The binder covered two neighbouring patches on an ADP-ribosylglycohydrolase family protein: a helical face mixing small hydrophobic side chains with basic ones, and a stretch of loops rich in aromatic rings.

Target sequence: MENIVKAGIFGVCVGDALGVPVEFKTRETLKAFPVENMREFGSWNQPKGTWSDDSSLTLCIAEELTKGYDLEKIGQSFVKWVKYGHWTAHGRLFDIGGTTRHSIARLIKGESAKFSGNIFEEDNGNGSLMRTLPLAFYLKDEENIEKLYQMVKEVSSITHGHFRSVFACFIYVIFAIELIKGKDKKQAYHHTQEVVLQFAEIQGFNPKEIQLFDRVLKNDISEYHEDSISSGGYVLHSLEASLWCFLNSENYAEAVLKAVNLGEDTDTTGAITGGIAGIYYGFESIPKEWVDVLARKEDIEKLCEKLEKVQNKINYENRK

Starting design, a 63-residue minibinder: MRKLTAVPIDDEDVFTFYELFDDDGHLYDGLLFPDPNVKVSSVEQDGDELTVEVDGETRTYTR

Predicted starting complex, target first:
């Protein structure tokens, strides 16, 4: 029996760590020499089992949620990441996205986490989607979908405030919640499409923005050919690729190996896929040798135990 | 032992971030300093260790 928080968070961190050594490799290169196991000293000169900013920021959010939801404290945890290497694998960060960098600089200057994020169309990298998973555990029994959306929007908007980034995070959180509740992955996906499209219509979201998600929301992303799945850093592509990999897998390892072997933004595709694959297939499905080499696995486990306890308390309070 | 090219990403005034490139021009590592205007004059790599000359001092980073 597994802690579902542990399954998802380790799923993120292992998927991230699988991708770090091959980030920026092309899909063609990885077809010739596919990733089959944890590597070391590749694209980022890091030892085996090293996770990156994807996991760091996920762990920062998870840690603050153990103390209750406080947007400003989440923002300050990102500041601690930058200033002190808080939640880094080896005591220092080695990667940080441009939009995230600008937003954290604003937080350091004293701006509120409500206004620190970028809102422009060009700021739709995957840097909020990659770290949003902990909200699924915190919100799994939230019946007020507007409150759920607002919290997802607020946390994304610490760095990424444009609608596309927010909406991608919302889709991912809704889907993760369906999986946490134990639904079959195809049933979870179908229900997510229904809930999200109904919410978008009720809210009157811009139809031109919504139609950009048609491959995920109106069509079945799992039915697309691999050649049409982009694996770069654009948030919509990351959402599509991670769902495609997860829905076309039969176990955790298959899901995350499929993700990293798409090439390009490998650690992020691996992390996003790994989160939902971990939840769905369970912690025991993650290859033991990948968990064993994961940097700071004991620290991560302790954090997951803390968040699980808070999740149980929130469930009691949210049943109202 | 080999030398890396340190390129500053000079877009913030509250910290300093460098991208480190190998001699083929491939991105190899990143270094963030929590202070602004940190000057890196050289970076050498030996295995999993980086030796960095920063503002006239030598610093070592591992793993």
């Amino acid at each position: 029996m597994e802690n579902i928080v542990k399954a998802g968070i380790f799923g993120v961190c292992v998927g991230d760590a699988l991708g770090v050594p091959v980030e920026f490799k092309t899909r063609e290169t990885l077809k010739a020499f596919p990733v089959e196991n944890m590597r070391e000293f590749g694209s980022w000169n890091q030892p085996k089992g090293t996770w990156s900013d994807d996991s760091s920021l996920t762990l920062c959010i998870a840690e603050e949620l153990t103390k209750g939801y406080d947007l400003e404290k989440i923002g300050q945890s990102f500041v601690k990441w930058v200033k002190y290497g808080h939640w880094t694998a080896h005591g220092r960060l080695f990667d940080i996205g441009g939009t995230t960098r600008h937003s954290i600089a604003r937080l350091i200057k004293g701006e509120s986490a409500k206004f620190s994020g970028n809102i422009f169309e060009e700021d739709n990298g995957n840097g909020s989607l990659m770290r949003t998973l902990p909200l699924a555990f915190y919100l799994k029994d939230e019946e007020n979908i507007e409150k759920l959306y607002q919290m997802v929007k607020e946390v994304s908007s610490i760095t990424h405030g444009h609608f596309r980034s927010v909406f991608a995070c919302f889709i991912y959180v809704i889907f993760a919640i369906e999986l946490i509740k134990g639904k079959d992955k195809k049933q979870a996906y179908h229900h997510t499409q229904e809930v999200v499209l109904q919410f978008a219509e009720i809210q009157g979201f811009n139809p031109k923005e919504i139609q950009l998600f048609d491959r995920v929301l109106k069509n079945d992303i799992s039915e697309y050919h691999e050649d049409s799945i982009s694996s770069g850093g654009y948030v919509l592509h990351s959402l599509e690729a991670s769902l495609w990999c997860f829905l076309n897998s039969e176990n955790y390892a298959e899901a995350v190996l499929k993700a990293v072997n798409l090439g390009e933004d490998t650690d992020t595709t691996g992390a996003i896929t790994g989160g939902i694959a971990g939840i769905y297939y369970g912690f025991e499905s993650i290859p033991k040798e990948w968990v064993d080499v994961l940097a700071r696995k004991e620290d991560i486990e302790k954090l997951c135990e803390k968040l699980e306890k808070v999740q149980n308390k929130i469930n009691y309070e949210n049943r109202k | 032992m080999r030398k890396l090219t340190a390129v500053p990403i000079d877009d913030e005034d509250v910290f300093t971030f460098y991208e480190l490139f190998d001699d083929d021009g491939h991105l190899y590592d990143g270094l963030l300093f929590p202070d602004p205007n940190v000057k890196v004059s050289s970076v050498e790599q030996d295995g999993d260790e980086l030796t960095v000359e920063v503002d006239g001092e030598t610093r070592t980073y591992t793993r």

All structures and binding effects here were computed rather than measured, and could be mistaken.

The first variant was L32N/Y61H. Binder strand residue L32 had packed against target V82 and L93, and Y61 against target R92. The variant was annotated as lowering predicted affinity. Its placement became uncertain, perhaps because a polar amide suited the hydrophobic pair poorly, though histidine may have contributed.

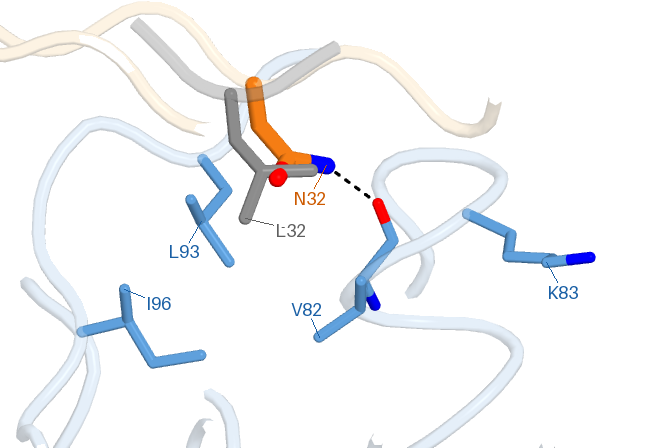
L32N near target V82, K83, L93 and I96, with the old side chain gray, the new one orange and target residues blue. These views use one predicted model apiece and draw its polar contacts as dashes; the discussion ignores those that don't recur across predictions.

L27A/L32D/P34T changed L32 along with two binder loop residues: L27, which lay against target F24 and W44, and P34, which met target K83. Adding these replacements was expected to make binding far weaker. No reliable pose emerged. Shrinking one leucine and charging the other probably removed hydrophobic packing.

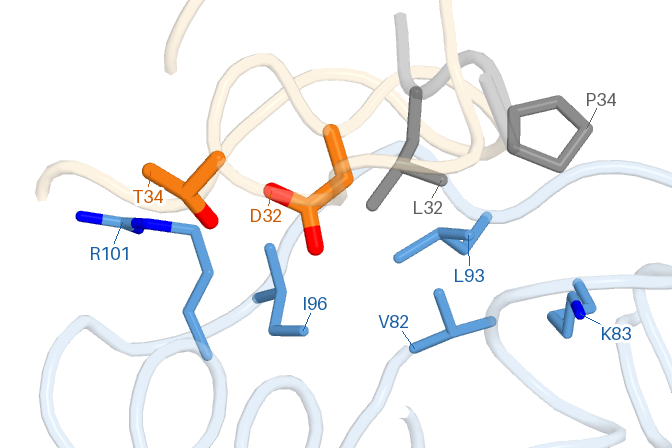
P34T and L32D, laid onto the earlier pose, near target V82, L93 and K83.

In E12N/F15D/G30K, binder E12 had hydrogen-bonded to target H102, F15 had rested among target V82, R101, A105 and I108, and G30 had made backbone hydrogen bonds with target R92 and F94. Carrying these replacements, the binder was predicted to bind far worse than the working design, still the starting one. It could not be placed confidently. Aspartate was a poor substitute for a packed ring, and lysine may have crowded the closely approaching backbones.

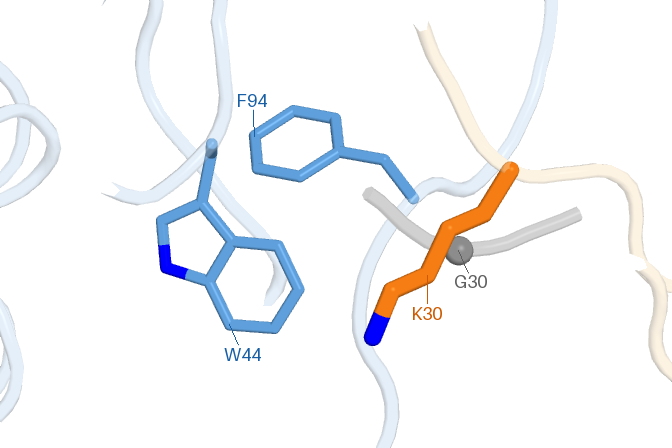
G30K near target W44 and F94.

P8I/E12L/F17Y combined E12 with two binder strand positions: P8, without steady target contact, and F17, which packed on target I96 and R101. The variant was annotated as enhancing predicted affinity and became the working design. L12 lay against target R101, H102 and A105, its backbone hydrogen-bonding to K109. Y17 kept the ring's packing and added a hydrogen bond to the target's F94 backbone, while I8 made no lasting contact. Better packing and the new hydroxyl plausibly helped, though neither was tested alone.

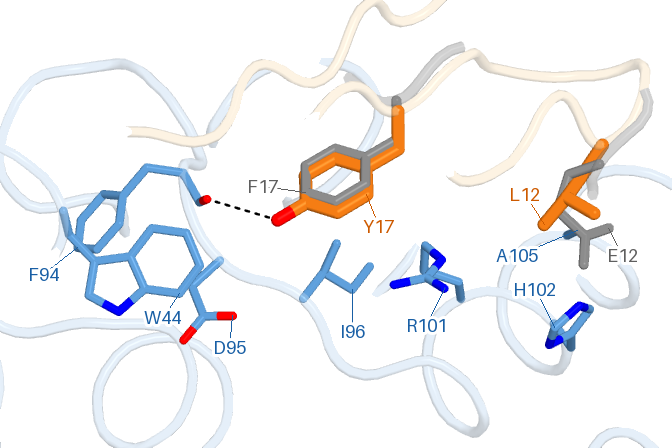
E12L and F17Y near target F94, I96, R101, H102 and A105.

R2K/E49T involved a binder loop residue and a strand residue, neither steadily touching the target. Adding the pair was expected to tighten binding, and it was carried forward. The new side chains also stayed clear of the target, so contacts did not explain the gain.

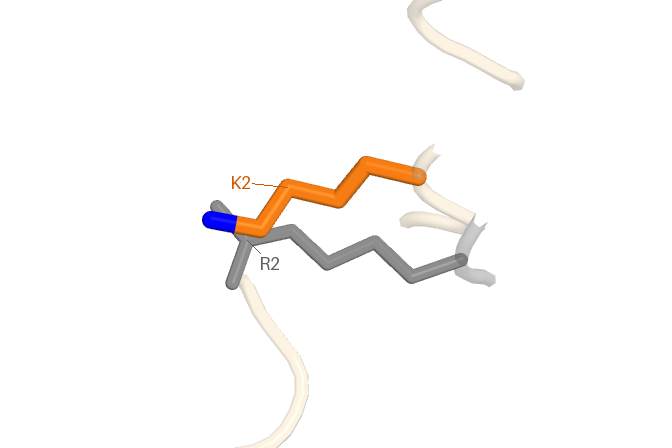
R2K, with no target residue close enough to be drawn.

D11N/E19K replaced two acidic binder strand residues that had no steady target contact in the working design. Carrying them, the binder was predicted to bind about as well as before, and the pair was not kept. N11 remained uninvolved, K19 grazed target W44, and binder L12 lost its backbone bond to target K109. Both positions seemed peripheral.

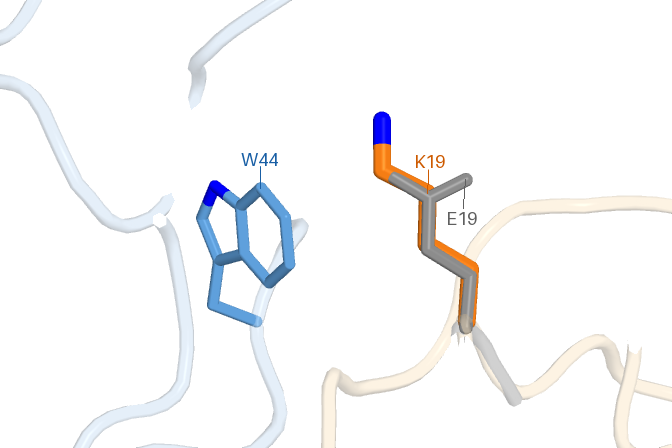
E19K near target W44.

G30R/L31Y/Y61D altered three binder strand residues touching target R92: G30 through a backbone hydrogen bond, L31 and Y61 through packing. The variant was annotated as sharply lowering predicted affinity. The model found no dependable arrangement, suggesting that bulk at position 30 or disturbed packing around the arginine was costly.

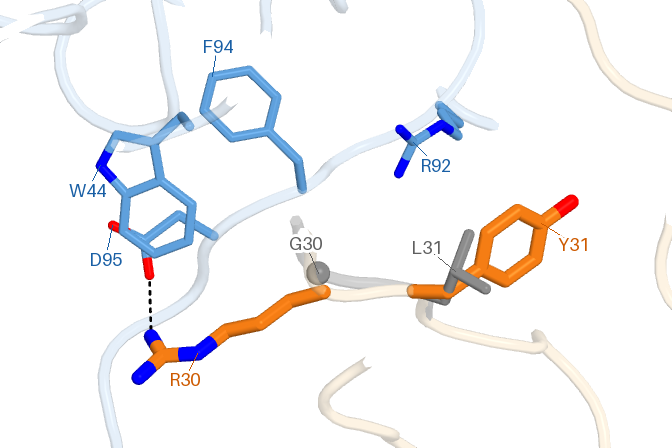
G30R and L31Y near target W44, R92, F94 and D95.

E19K/K39D/D55N joined the strand replacement at binder position 19 to two in loops, all at residues without steady target contact. Adding them was expected to strengthen binding, and this became the working design. K19 again only brushed target W44, and the others stayed out of the interface. Contacts offered little explanation, and E19K had also belonged to a neutral variant.

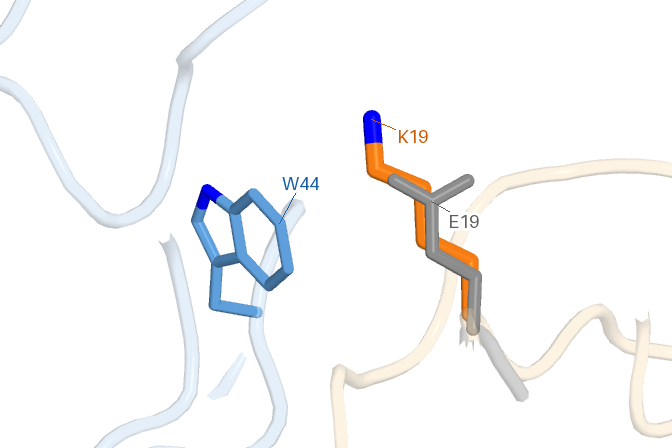
E19K beside target W44.

In L12D/Y17W/L27F, binder L12 had packed on the target's helical face, Y17 had bonded to the target's F94 backbone, and L27 had touched target F24 and W44. Carrying these replacements, the binder was predicted to bind far worse than the working design. D12 scarcely reached H102, W17 packed on D95 and I96 but lost F94 and R101, and F27 retained only W44. The charge and the larger rings apparently fitted less well.

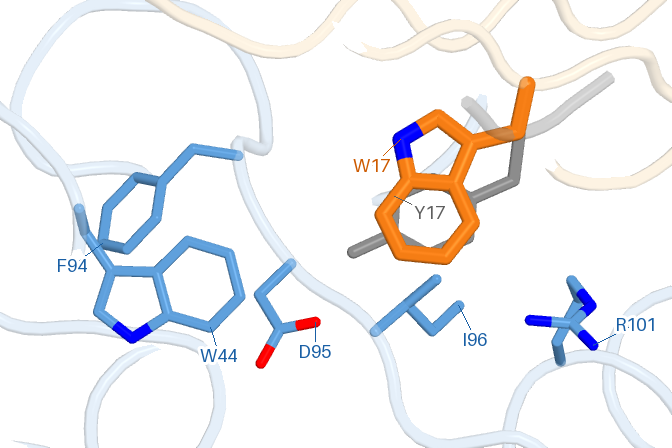
Y17W near target F94, D95, I96 and R101.

I9D/R63W changed binder I9, which grazed target R101, and the terminal R63, which packed on target F41 and hydrogen-bonded to N45. The variant was annotated as greatly lowering predicted affinity. D9 formed a salt bridge with R101, and W63 spread across target F41, N45, P47 and H90. However, position 63 lost its hydrogen bond, as did binder L12 with target K109 and binder D29 with target N45, while binder F15 left target I108. These losses may have outweighed the additions.

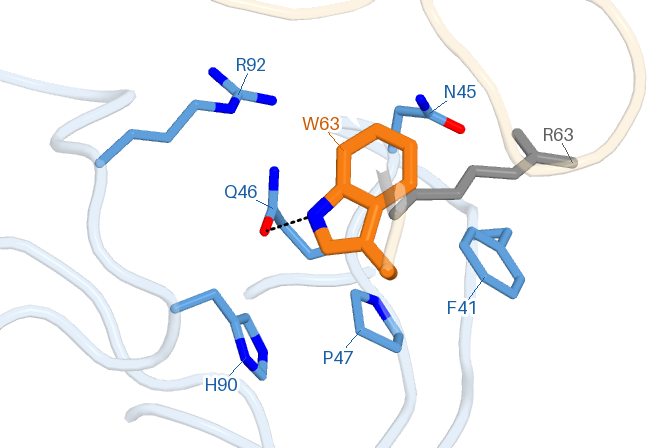
R63W near target F41, N45, P47 and H90.

L27Q/G30F replaced the binder leucine against target F24 and W44 and the glycine bonded to target R92. Adding the pair was expected to weaken binding severely. The pose was again unresolved, as with lysine and arginine at position 30, suggesting little room there for a large side chain of any chemistry. Polar Q27 may have compounded the problem.

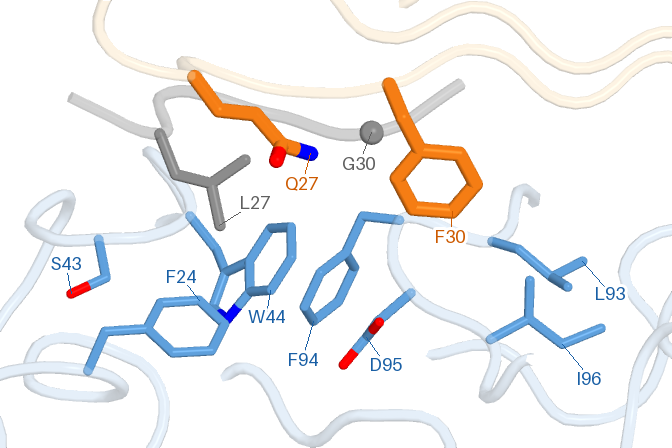
G30F and L27Q near target F24, W44 and F94.

L12A/Y61V/R63P shortened the binder side chains facing the target's helical patch, R92, and F41 with N45, respectively. Carrying them, the binder was predicted to fall far below the working design. A12 had no steady contact, V61 still met R92, and P63 touched only target P47. Binder F15 and L32 also lost target I108 and V82, respectively, implying a looser interface beyond the replaced sites.

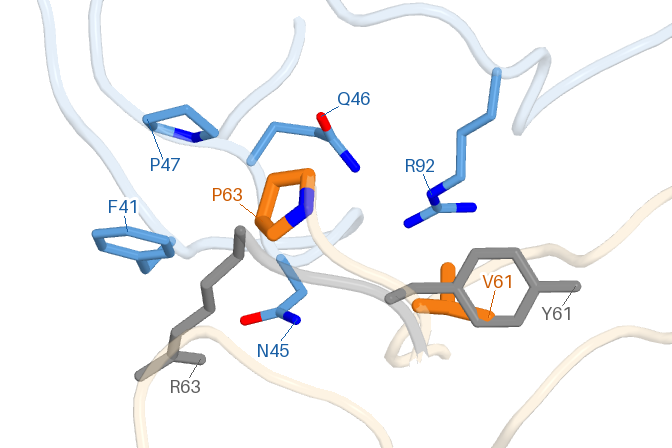
R63P and Y61V near target F41, N45, P47 and R92.

L12I/P34G changed the binder leucine on target R101, H102 and A105 and the proline on target K83. The variant was annotated as strongly lowering predicted affinity. Both new residues made only glancing contact, and binder F15 again left target I108. Isoleucine branches nearer the backbone than leucine and may have fitted poorly, while glycine may have loosened its loop.

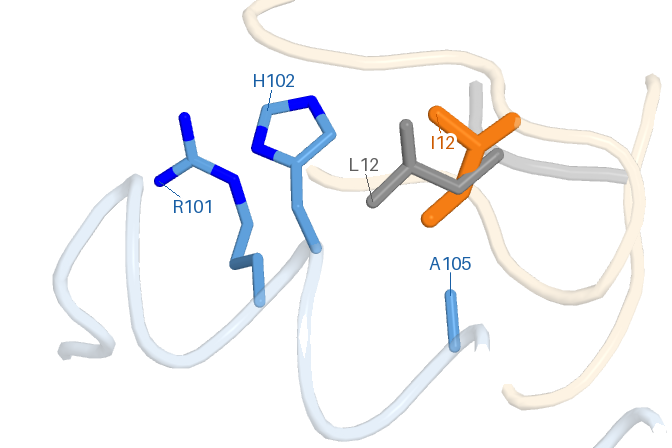
L12I near target R101, H102 and A105.

In D13L/L27K/Y28W, binder D13 had formed a salt bridge with target K109, L27 had packed on target F24 and W44, and Y28 had met target N45 through packing and a backbone hydrogen bond. Adding these replacements was expected to make binding much weaker. No trustworthy pose remained. Losing the charge pair and placing lysine against aromatic rings were plausible causes, inseparable from the bulkier W28.

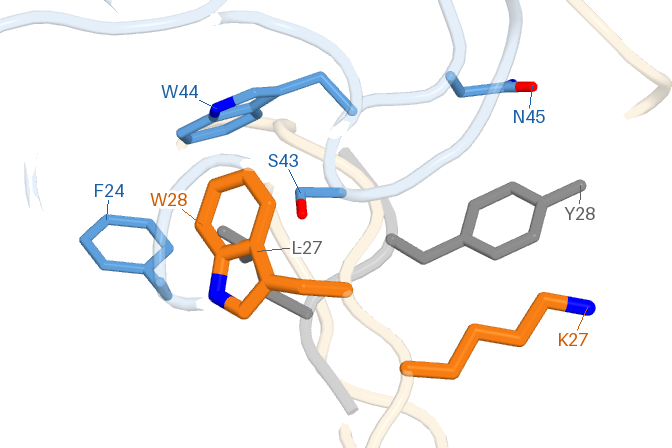
Y28W and L27K, laid onto the earlier pose, near target F24, W44 and N45.

The best design overall carried R2K/P8I/E12L/F17Y/E19K/K39D/E49T/D55N. It had a confidently modelled interface and was predicted to bind far better than the start.

Final design: MKKLTAVIIDDLDVFTYYKLFDDDGHLYDGLLFPDPNVDVSSVEQDGDTLTVEVNGETRTYTR

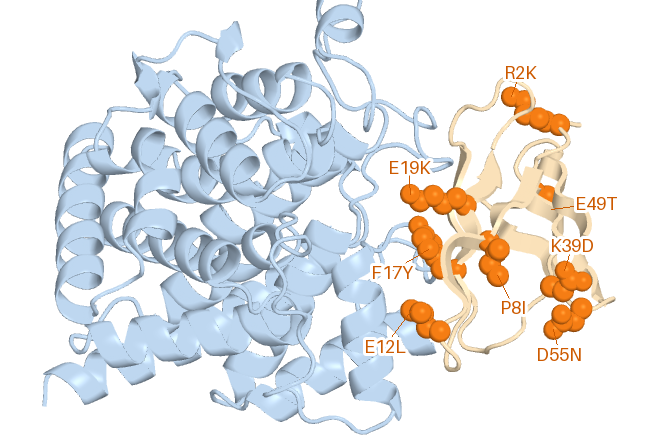
The final complex, with the target pale blue, the binder pale orange and side chains differing from the start as orange spheres.

Because replacements always came in groups, individual preferences remained inferences. On the target's helical face, the predictions favored leucine at binder position 12 against H102 and A105, phenylalanine at 15 among V82, R101 and I108, and aspartate at 13 opposite K109. They favored tyrosine at 17, packing on target I96 while hydrogen-bonding to the F94 backbone, with leucine at 32 on target V82 and L93 and proline at 34 on K83.

Along the target's loops, they favored leucine at binder position 27 against F24 and W44, tyrosine at 28 and arginine at 63 beside N45, and glycine at 30 with L31 and Y61 around target R92. They argued against large side chains at 30, polar ones at 15, 27 or 32, and assuming that another hydrophobic residue could stand in for leucine at 12 or 27.